Interviewer: The target here is a bacterial virulence factor domain-containing protein, and the binder is a nanobody. What stands out at the site?

Designer: An arginine on one of the target's strands. It carries a positive charge among greasy and aromatic neighbors, so it offers a binder something specific to pair with. Nothing discussed here has been made or tested in a lab: structures and binding effects alike are computed predictions.

Interviewer: These are the starting sequences, each numbered sequentially along its chain.
Target: MATYQILYWGHLPMRVRATDINGQKYAELSPRFMEAMNRASKLHGMDGTVMFRWGPPQEREGTAEEVLAQVIKELDEKFPDEIPLTPPEE
Starting nanobody: QVQLVESGGGLVQAGGSLRLSCAASGSIDSIFFMGWYRQAPGKQRDFLAVINSASNTSYADSVKGRFTISRDNAKNTAYLQMNSLKVEDTAVYYCAAVSDDDNTFDYWGQGTQVTVSS

A model of the two together, with the target as the first chain:
């Protein structure tokens, strides 16, 4: 059992952290998310750092390493290859 | 808390090269981006390059092919290799880091001057 959180910049996942009894680990999303953030930052000016926030803590069976891999894969598959610069509409 | 110290700035002839360094210290375990920005007199601060902890990089179009960002995770240091420098590259160069270990996500160095002479 591990607890994990997704770090967002606006609507874009950037990083995942997961904690189990052995400690905390991190994993990064694929480069296209960072590239989308950089393009979107130009649309919002130089102070894009205020857009970072942690999502809510969630729990999942597995080690921190296993949960990180699963969540990264799921997030990567959730977004199209060309990432929208604005949040998707409901 | 994270502290960033830039080094490697100076005076260089057009067409020349410089390598900037940014050493991070303090609460460094949660740094996931390191990047470089610059600000010329009378202009807004411009993004140049960013590297994440997995060594994935992204560059501003104005510097692609001339500038290379790299990172030594063991030393918590980012580097900016600047080649084929032009007079318009003259600016104060700032290192920045994004950390997720507190409510403050971004940290900035004090800047290092780069002057490119014709």
């Amino acid at each position: 059992m591990a607890t994990y959180q997704i770090l967002y910049w606006g609507h874009l996942p950037m990083r995942v952290r997961a904690t189990d009894i052995n400690g905390q680990k991190y994993a990064e999303l694929s480069p296209r998310f960072m590239e989308a953030m950089n393009r979107a930052s130009k649309l919002h000016g130089m102070d894009g750092t205020v857009m970072f926030r942690w999502g809510p803590p969630q729990e999942r069976e597995g080690t921190a390493e296993e949960v990180l891999a699963q969540v990264i894969k799921e997030l990567d598959e959730k977004f199209p290859d060309e990432i929208p610069l604005t949040p998707p509409e409901e | 808390q994270v502290q960033l110290v830039e080094s490697g700035g100076g005076l260089v002839q057009a067409g020349g090269s410089l390598r900037l360094s940014c050493a991070a210290s303090g609460s460094i375990d949660s740094i996931f981006f390191m990047g470089w920005y610059r600000q010329a007199p009378g202009k807004q601060r411009d993004f140049l390059a960013v590297i994440n902890s997995a060594s994935n990089t992204s560059y501003a179009d104005s510097v692609k092919g001339r500038f290379t960002i790299s990172r030594d995770n063991a030393k918590n240091t980012a580097y900016l290799q600047m080649n084929s420098l032009k007079v318009e590259d003259t600016a104060v160069y700032y290192c920045a880091a994004v950390s997720d270990d507190d409510n403050t996500f971004d940290y900035w160095g004090q800047g290092t001057q780069v002057t490119v002479s014709s």
How does the nanobody meet that arginine?

Designer: The arginine is the target's Arg15, and the binder's Asp100, in CDR3, forms a salt bridge with it. Around that pair, binder Phe32, Phe33 and Phe105 pack on target residues such as Leu7, Met34, Phe52 and Trp54. In CDR2, binder Ser53 hydrogen-bonds to the target's Glu28, and Asn56 packs on Pro31. This design is the first baseline.

Interviewer: The first variant carries one CDR2 substitution, Asn56 to Tyr. What does it do?

Designer: It is predicted to be neutral, so the baseline stays. Asn56 packs on the target's Pro31; Tyr56 keeps that contact and adds Ser30. The larger aromatic ring reaches more of the target, but the extra contact probably adds little.

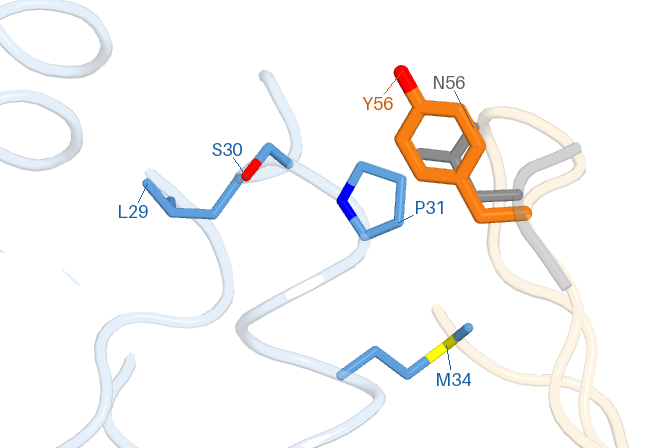
Close-up of Asn56 to Tyr, with the old side chain gray, the new one orange, and the target's Leu29, Ser30, Pro31 and Met34 blue. Here and below, any dashes link polar atoms that lie close in one sampled model; only those that persist from model to model count as bonds in the text.

Interviewer: Next, on the same baseline, Asp100 to Asn in CDR3.

Designer: The predicted effect is negative, and the substitution is dropped. Asp100 has a salt bridge with the target's Arg15 and packs on Tyr26 and Trp54. The model gives no reliable placement for the variant, so its contacts can't be compared. A likely reason is charge: asparagine is close in size to aspartate but neutral, so it cannot form a salt bridge with arginine.

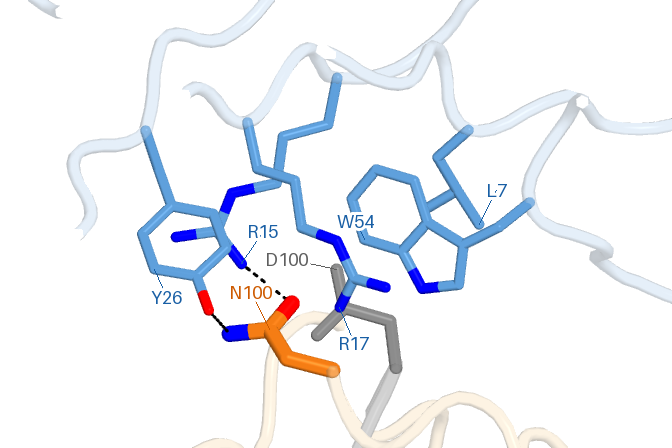
Close-up of Asp100 to Asn, with the target's Leu7, Arg15, Arg17, Tyr26 and Trp54.

Interviewer: Now a variant with four substitutions: Phe33 to Val, Ser53 to Ala, Ser58 to Asn and Phe105 to Ile.

Designer: Predicted affinity falls, and the baseline is unchanged. Phe33 packs on the target's Met14, Met34, Met37 and Phe52, and Phe105 on Leu7, Phe52 and Trp54. Ser53 and Ser58 hydrogen-bond to Glu28 and Asn38. Valine and isoleucine are smaller than phenylalanine, and alanine cannot replace serine's side-chain hydrogen bond, so lost contact is a plausible cause. Without a dependable model of the variant, no single substitution can be blamed.

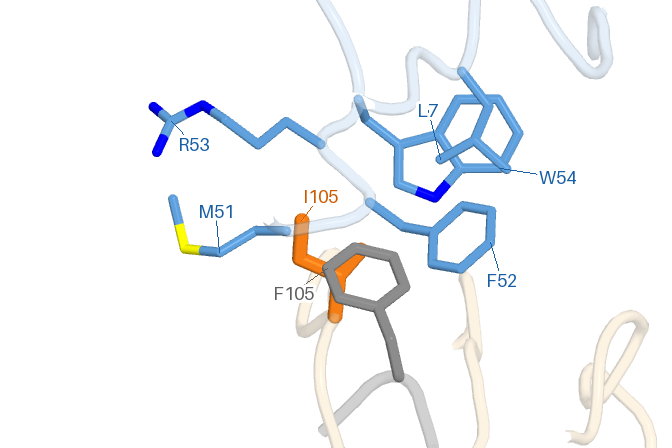
Close-up of Phe105 to Ile, with the target's Leu7, Met51, Phe52, Arg53 and Trp54.

Interviewer: Val50 to Leu, in CDR2, is tried alone on that baseline.

Designer: This one is predicted to be harmless, no better and no worse, and is not kept. Both side chains pack on the target's Met34, which fits a swap of one hydrophobic residue for another. Elsewhere in the model, binder Asp100 pairs with the target's Arg17 instead of Arg15.

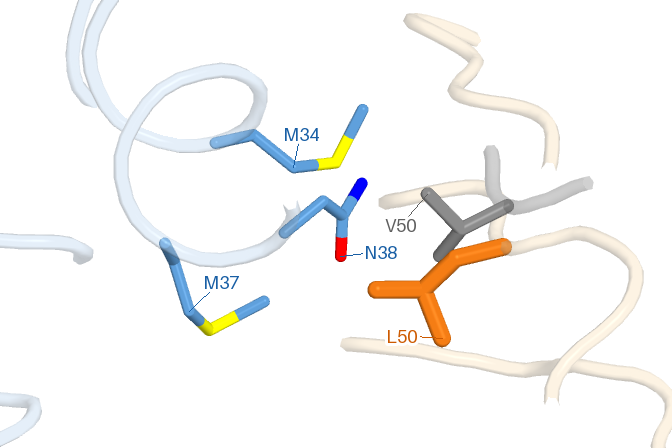
Close-up of Val50 to Leu, with the target's Met34, Met37 and Asn38.

Interviewer: The following variant combines Phe33 to Trp, Ser53 to Pro and Thr57 to Ile.

Designer: It is predicted to bind worse than the baseline, which stands. Phe33 sits against the target's methionines and Phe52, Ser53 hydrogen-bonds to Glu28, and Thr57 makes only slight contact with Met34 and Glu35. Tryptophan may be too bulky for its spot, but the variant has no trustworthy pose, and the three substitutions can't be separated.

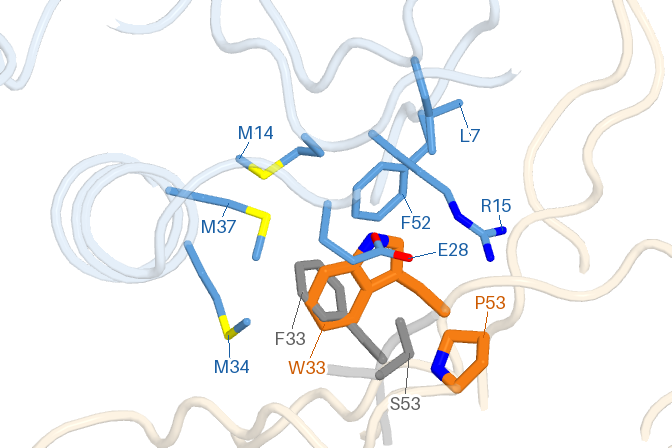
Close-up of Phe33 to Trp and Ser53 to Pro, with the target's Leu7, Met14, Arg15, Glu28, Met34, Met37 and Phe52.

Interviewer: Four more together: Ile28 to Thr, Ser55 to Gly, Phe105 to Leu and Asp106 to Gly.

Designer: The combination is predicted to be neutral, and the baseline remains. Ile28 and Ser55 have no steady contact with the target to lose. Phe105 packs on Leu7, Phe52 and Trp54, and Asp106 on Thr49. Leucine is still hydrophobic, which may soften the loss of the ring, but the variant's pose is too uncertain to show it.

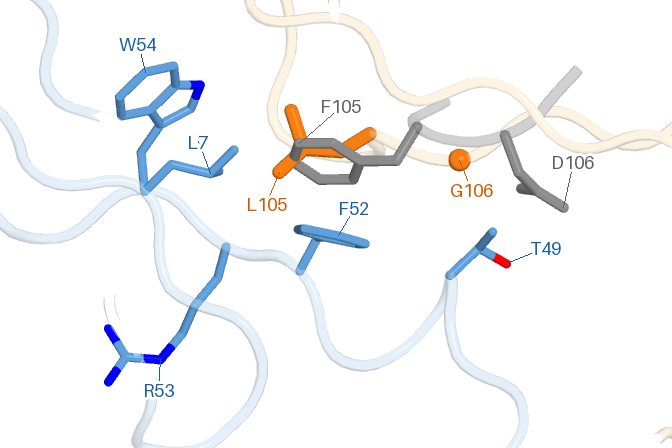
Close-up of Phe105 to Leu and Asp106 to Gly, with the target's Leu7, Thr49, Phe52, Arg53 and Trp54.

Interviewer: What about Asp106 to Leu by itself?

Designer: Predicted affinity barely moves, so the baseline keeps its aspartate. Both side chains pack on the target's Thr49. The aspartate's charge has no partner in the starting model, which may be why losing it costs so little.

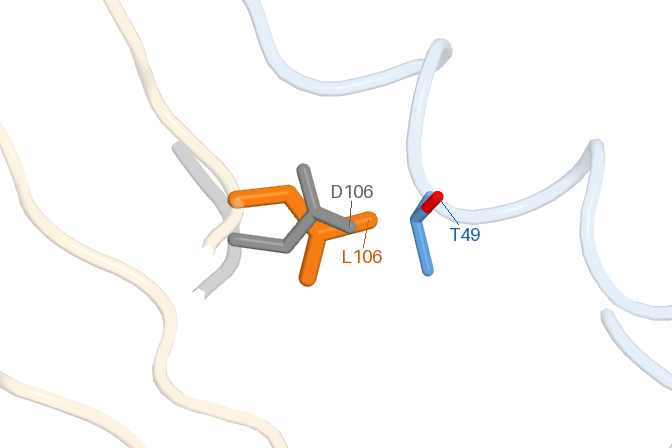
Close-up of Asp106 to Leu, with the target's Thr49.

Interviewer: Then Ser30 to Asn, Val50 to Ile, Phe105 to Glu and Asp106 to Tyr, all at once.

Designer: Again the prediction is neutral, and none is carried forward. Glu105 loses the steady contacts Phe105 has with the target's Leu7, Phe52 and Trp54. Tyr106 keeps Thr49 and adds Gly48 and Phe52, while Ile50 still packs on Met34. The aromatic contact gained at 106 may offset what is lost at 105.

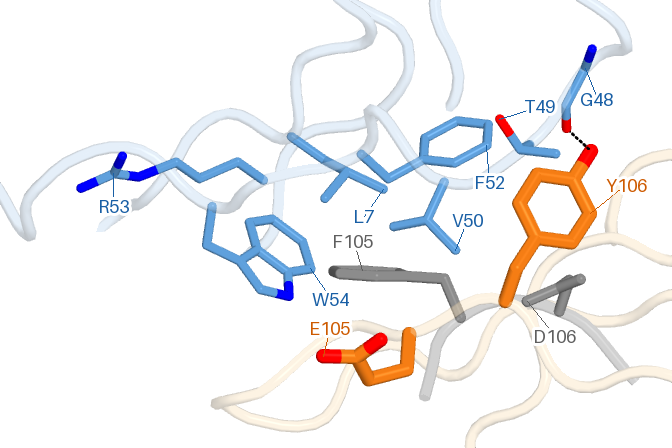
Close-up of Asp106 to Tyr and Phe105 to Glu, with the target's Leu7, Gly48, Thr49, Val50, Phe52, Arg53 and Trp54.

Interviewer: Still on the starting design, a CDR3 trio: Asp101 to Gly, Thr104 to Ile and Asp106 to Lys.

Designer: The trio is predicted to be beneficial, and all three substitutions enter the baseline. Ile104 packs on the target's Phe52, which Thr104 does not touch; Gly101 makes backbone hydrogen bonds to Arg17 and Trp54; Lys106 stays on Thr49. Phe105 loses Leu7 and Phe52. Isoleucine's greasy side chain suits an aromatic neighbor, though the gain belongs to the group.

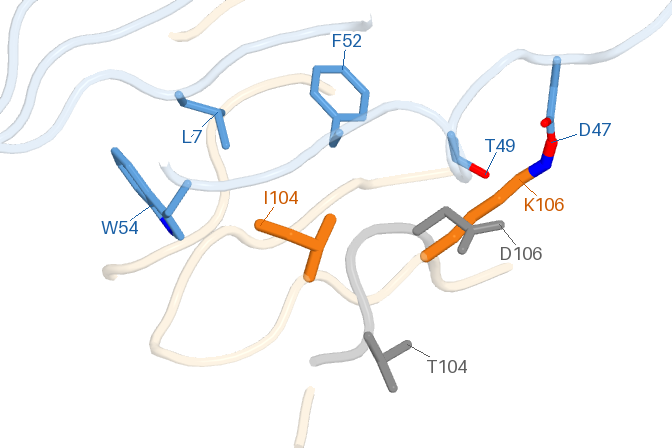
Close-up of Asp106 to Lys and Thr104 to Ile, with the target's Leu7, Asp47, Thr49, Phe52 and Trp54.

Interviewer: On that new baseline, Ser53 to Phe, Asn56 to Glu and Asp100 to Glu.

Designer: The predicted effect is negative, and all three are dropped. Ser53 hydrogen-bonds to the target's Glu28, Asn56 packs on Pro31, and Asp100 holds its salt bridge with Arg15. Glutamate at 100 keeps the charge but is longer, which may disturb a close fit. The variant's pose is unclear, so the blame can't be assigned.

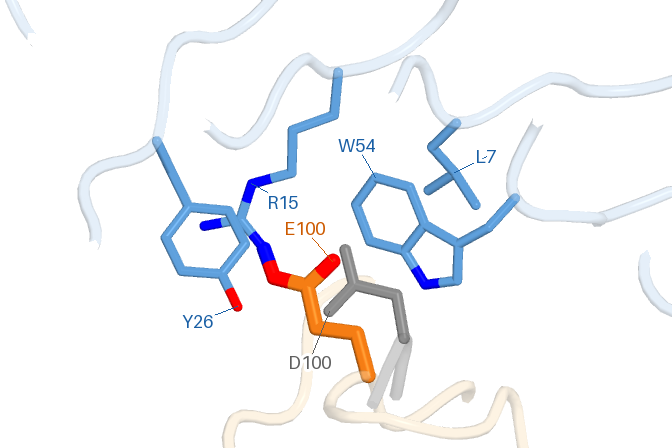
Close-up of Asp100 to Glu, with the target's Leu7, Arg15, Tyr26 and Trp54.

Interviewer: Ser53 to Pro returns, this time alone.

Designer: It is predicted to bind far better, and Pro53 joins the baseline. The serine's hydrogen bond to the target's Glu28 gives way to packing on the same residue. Elsewhere, binder Ser30 hydrogen-bonds to Arg15 and Phe32 adds Met14. Proline's rigidity may help hold the loop, but the contacts alone don't explain so large a gain.

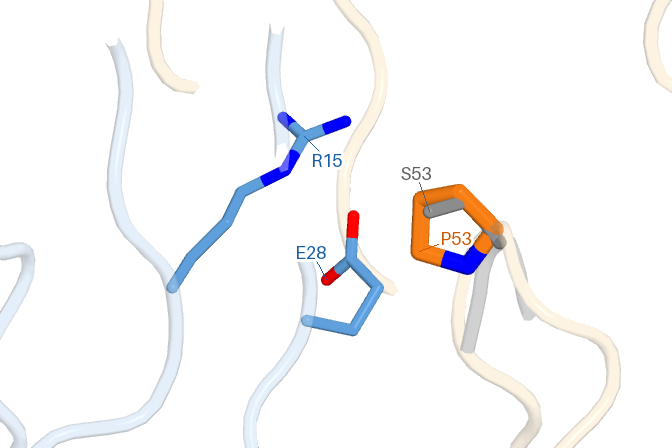
Close-up of Ser53 to Pro, with the target's Arg15 and Glu28.

Interviewer: With Pro53 in place, Phe33 to Leu.

Designer: Predicted affinity rises, and Leu33 is kept. Phe33 packs on the target's Met34, Met37 and Phe52; Leu33 keeps the last two. Leucine is smaller yet still hydrophobic, so it may simply fit better here.

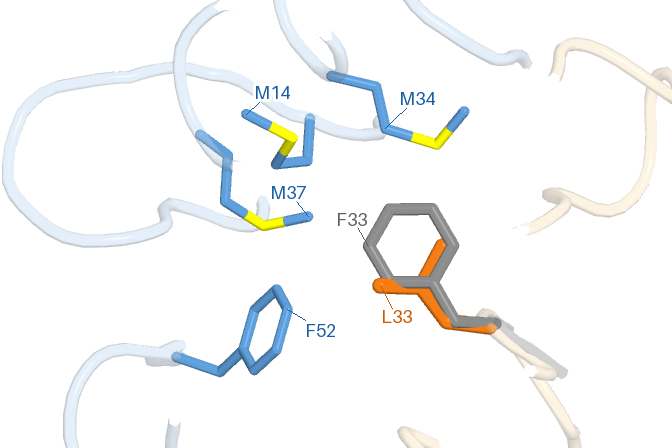
Close-up of Phe33 to Leu, with the target's Met14, Met34, Met37 and Phe52.

Interviewer: Now Ala54 to Ser, Asp100 to Asn and Gly101 to Ser together.

Designer: They are predicted to be harmful as a set, and the baseline holds. Ser54 gains a hydrogen bond to the target's Glu28, but Asn100 has only a hydrogen bond to Arg15 where Asp100 has a salt bridge. That lost charge pairing is a reasonable suspect, not a proven one.

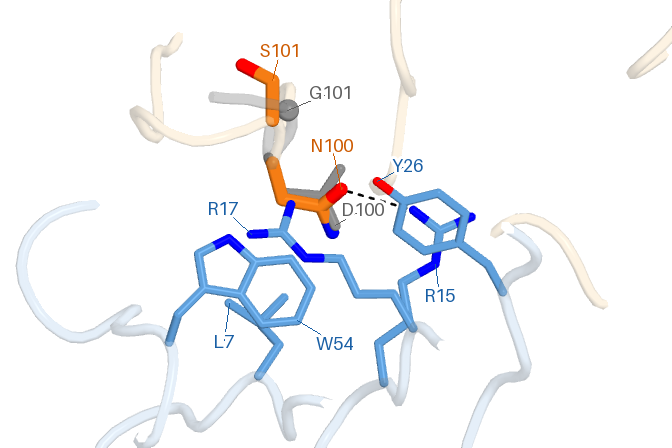
Close-up of Asp100 to Asn and Gly101 to Ser, with the target's Leu7, Arg15, Arg17, Tyr26 and Trp54.

Interviewer: Phe32 to Tyr, in CDR1?

Designer: Neutral, by prediction, so Phe32 stays. Tyr32 still packs on the target's Leu7, Arg15 and Phe52 but loses Met14. It remains aromatic, which probably preserves most of what the position offers.

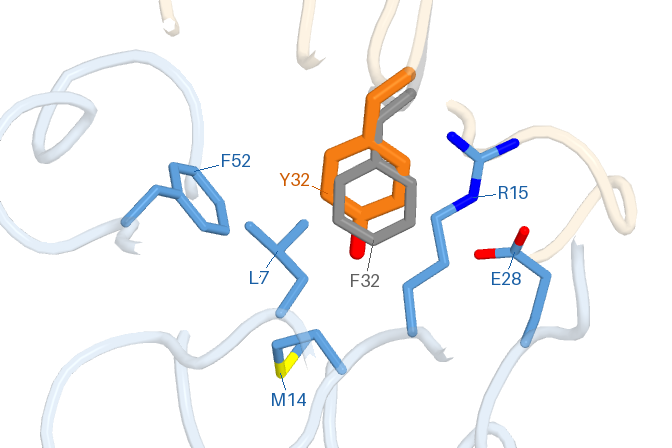
Close-up of Phe32 to Tyr, with the target's Leu7, Met14, Arg15, Glu28 and Phe52.

Interviewer: And Ile28 to Thr, Phe32 to Trp, Ser99 to Asp and Phe105 to Lys?

Designer: The predicted effect is positive, and all four are carried forward. Trp32 keeps every target contact of Phe32 and adds a hydrogen bond to Glu28, which phenylalanine's side chain cannot make. Positions 28, 99 and 105 have no steady target contact afterward. Trp32 is the likeliest contributor, but the credit stays shared.

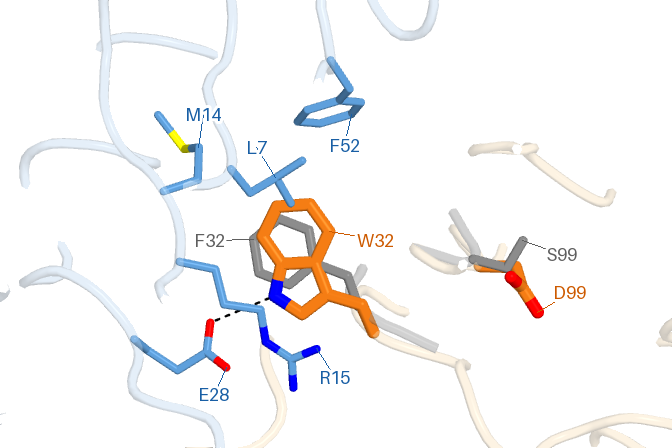
Close-up of Phe32 to Trp and Ser99 to Asp, with the target's Leu7, Met14, Arg15, Glu28 and Phe52.

Interviewer: On this latest baseline, Asp100 to Asn alone.

Designer: It is predicted to be deleterious, and Asp100 stays. Asn100 still packs on the target's Trp54, keeps the backbone hydrogen bond there and adds Leu7. With Arg15, though, a hydrogen bond replaces the salt bridge, so the missing charge again looks like the cost.

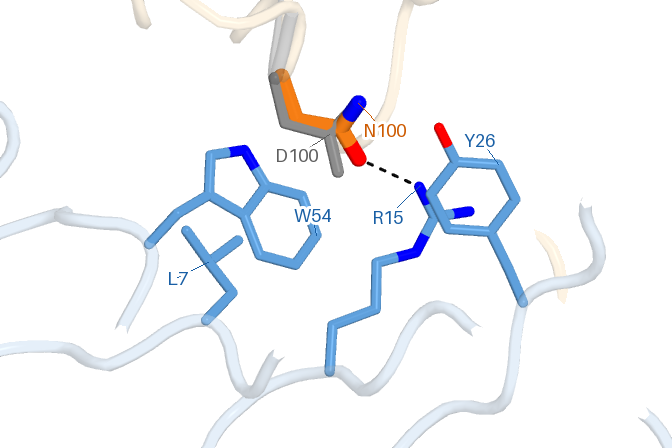
Close-up of Asp100 to Asn, with the target's Leu7, Arg15, Tyr26 and Trp54.

Interviewer: Which design is the overall best?

Designer: The baseline that Asn100 fails to improve, predicted to bind far better than the start. It carries Thr28, Trp32, Leu33, Pro53, Asp99, Gly101, Ile104, Lys105 and Lys106.
Best design: QVQLVESGGGLVQAGGSLRLSCAASGSTDSIWLMGWYRQAPGKQRDFLAVINPASNTSYADSVKGRFTISRDNAKNTAYLQMNSLKVEDTAVYYCAAVDDGDNIKKYWGQGTQVTVSS

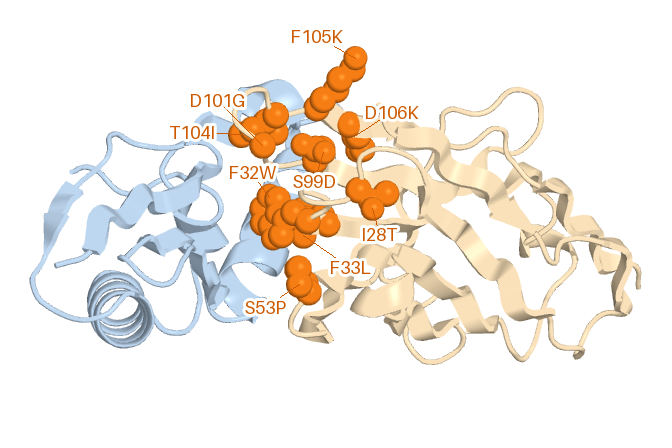
The whole final complex, with the target pale blue, the binder pale orange, and the side chains that differ from the start shown as orange spheres.

Interviewer: What, then, does this target want from a binder?

Designer: The predictions favor an aspartate at binder position 100, facing the target's Arg15. Asparagine is predicted to be worse there both times it is tried alone, and glutamate appears only in a losing group. Position 32 wants a large aromatic: phenylalanine and tyrosine rank alike, and tryptophan arrives with a winning group. Position 33 favors leucine; valine and tryptophan sit in losing groups, so the case against them is weaker.

Proline at 53 is strongly favored once the CDR3 trio is present, although it also appears in an earlier losing group. At 104, a greasy isoleucine against Phe52, Arg53 and Trp54 looks useful, but is never tested alone. Position 50 accepts valine or leucine, and tyrosine at 56 brings no gain over asparagine.

Position 106 is tolerant. Its lysine pairs with the target's Asp47 in the final model, a sensible match of charges, but its own share of the gain is unknown. Position 105 doesn't seem to need its phenylalanine, since lysine sits there in the best design. Above all, the predictions advise against giving up the negative charge opposite Arg15.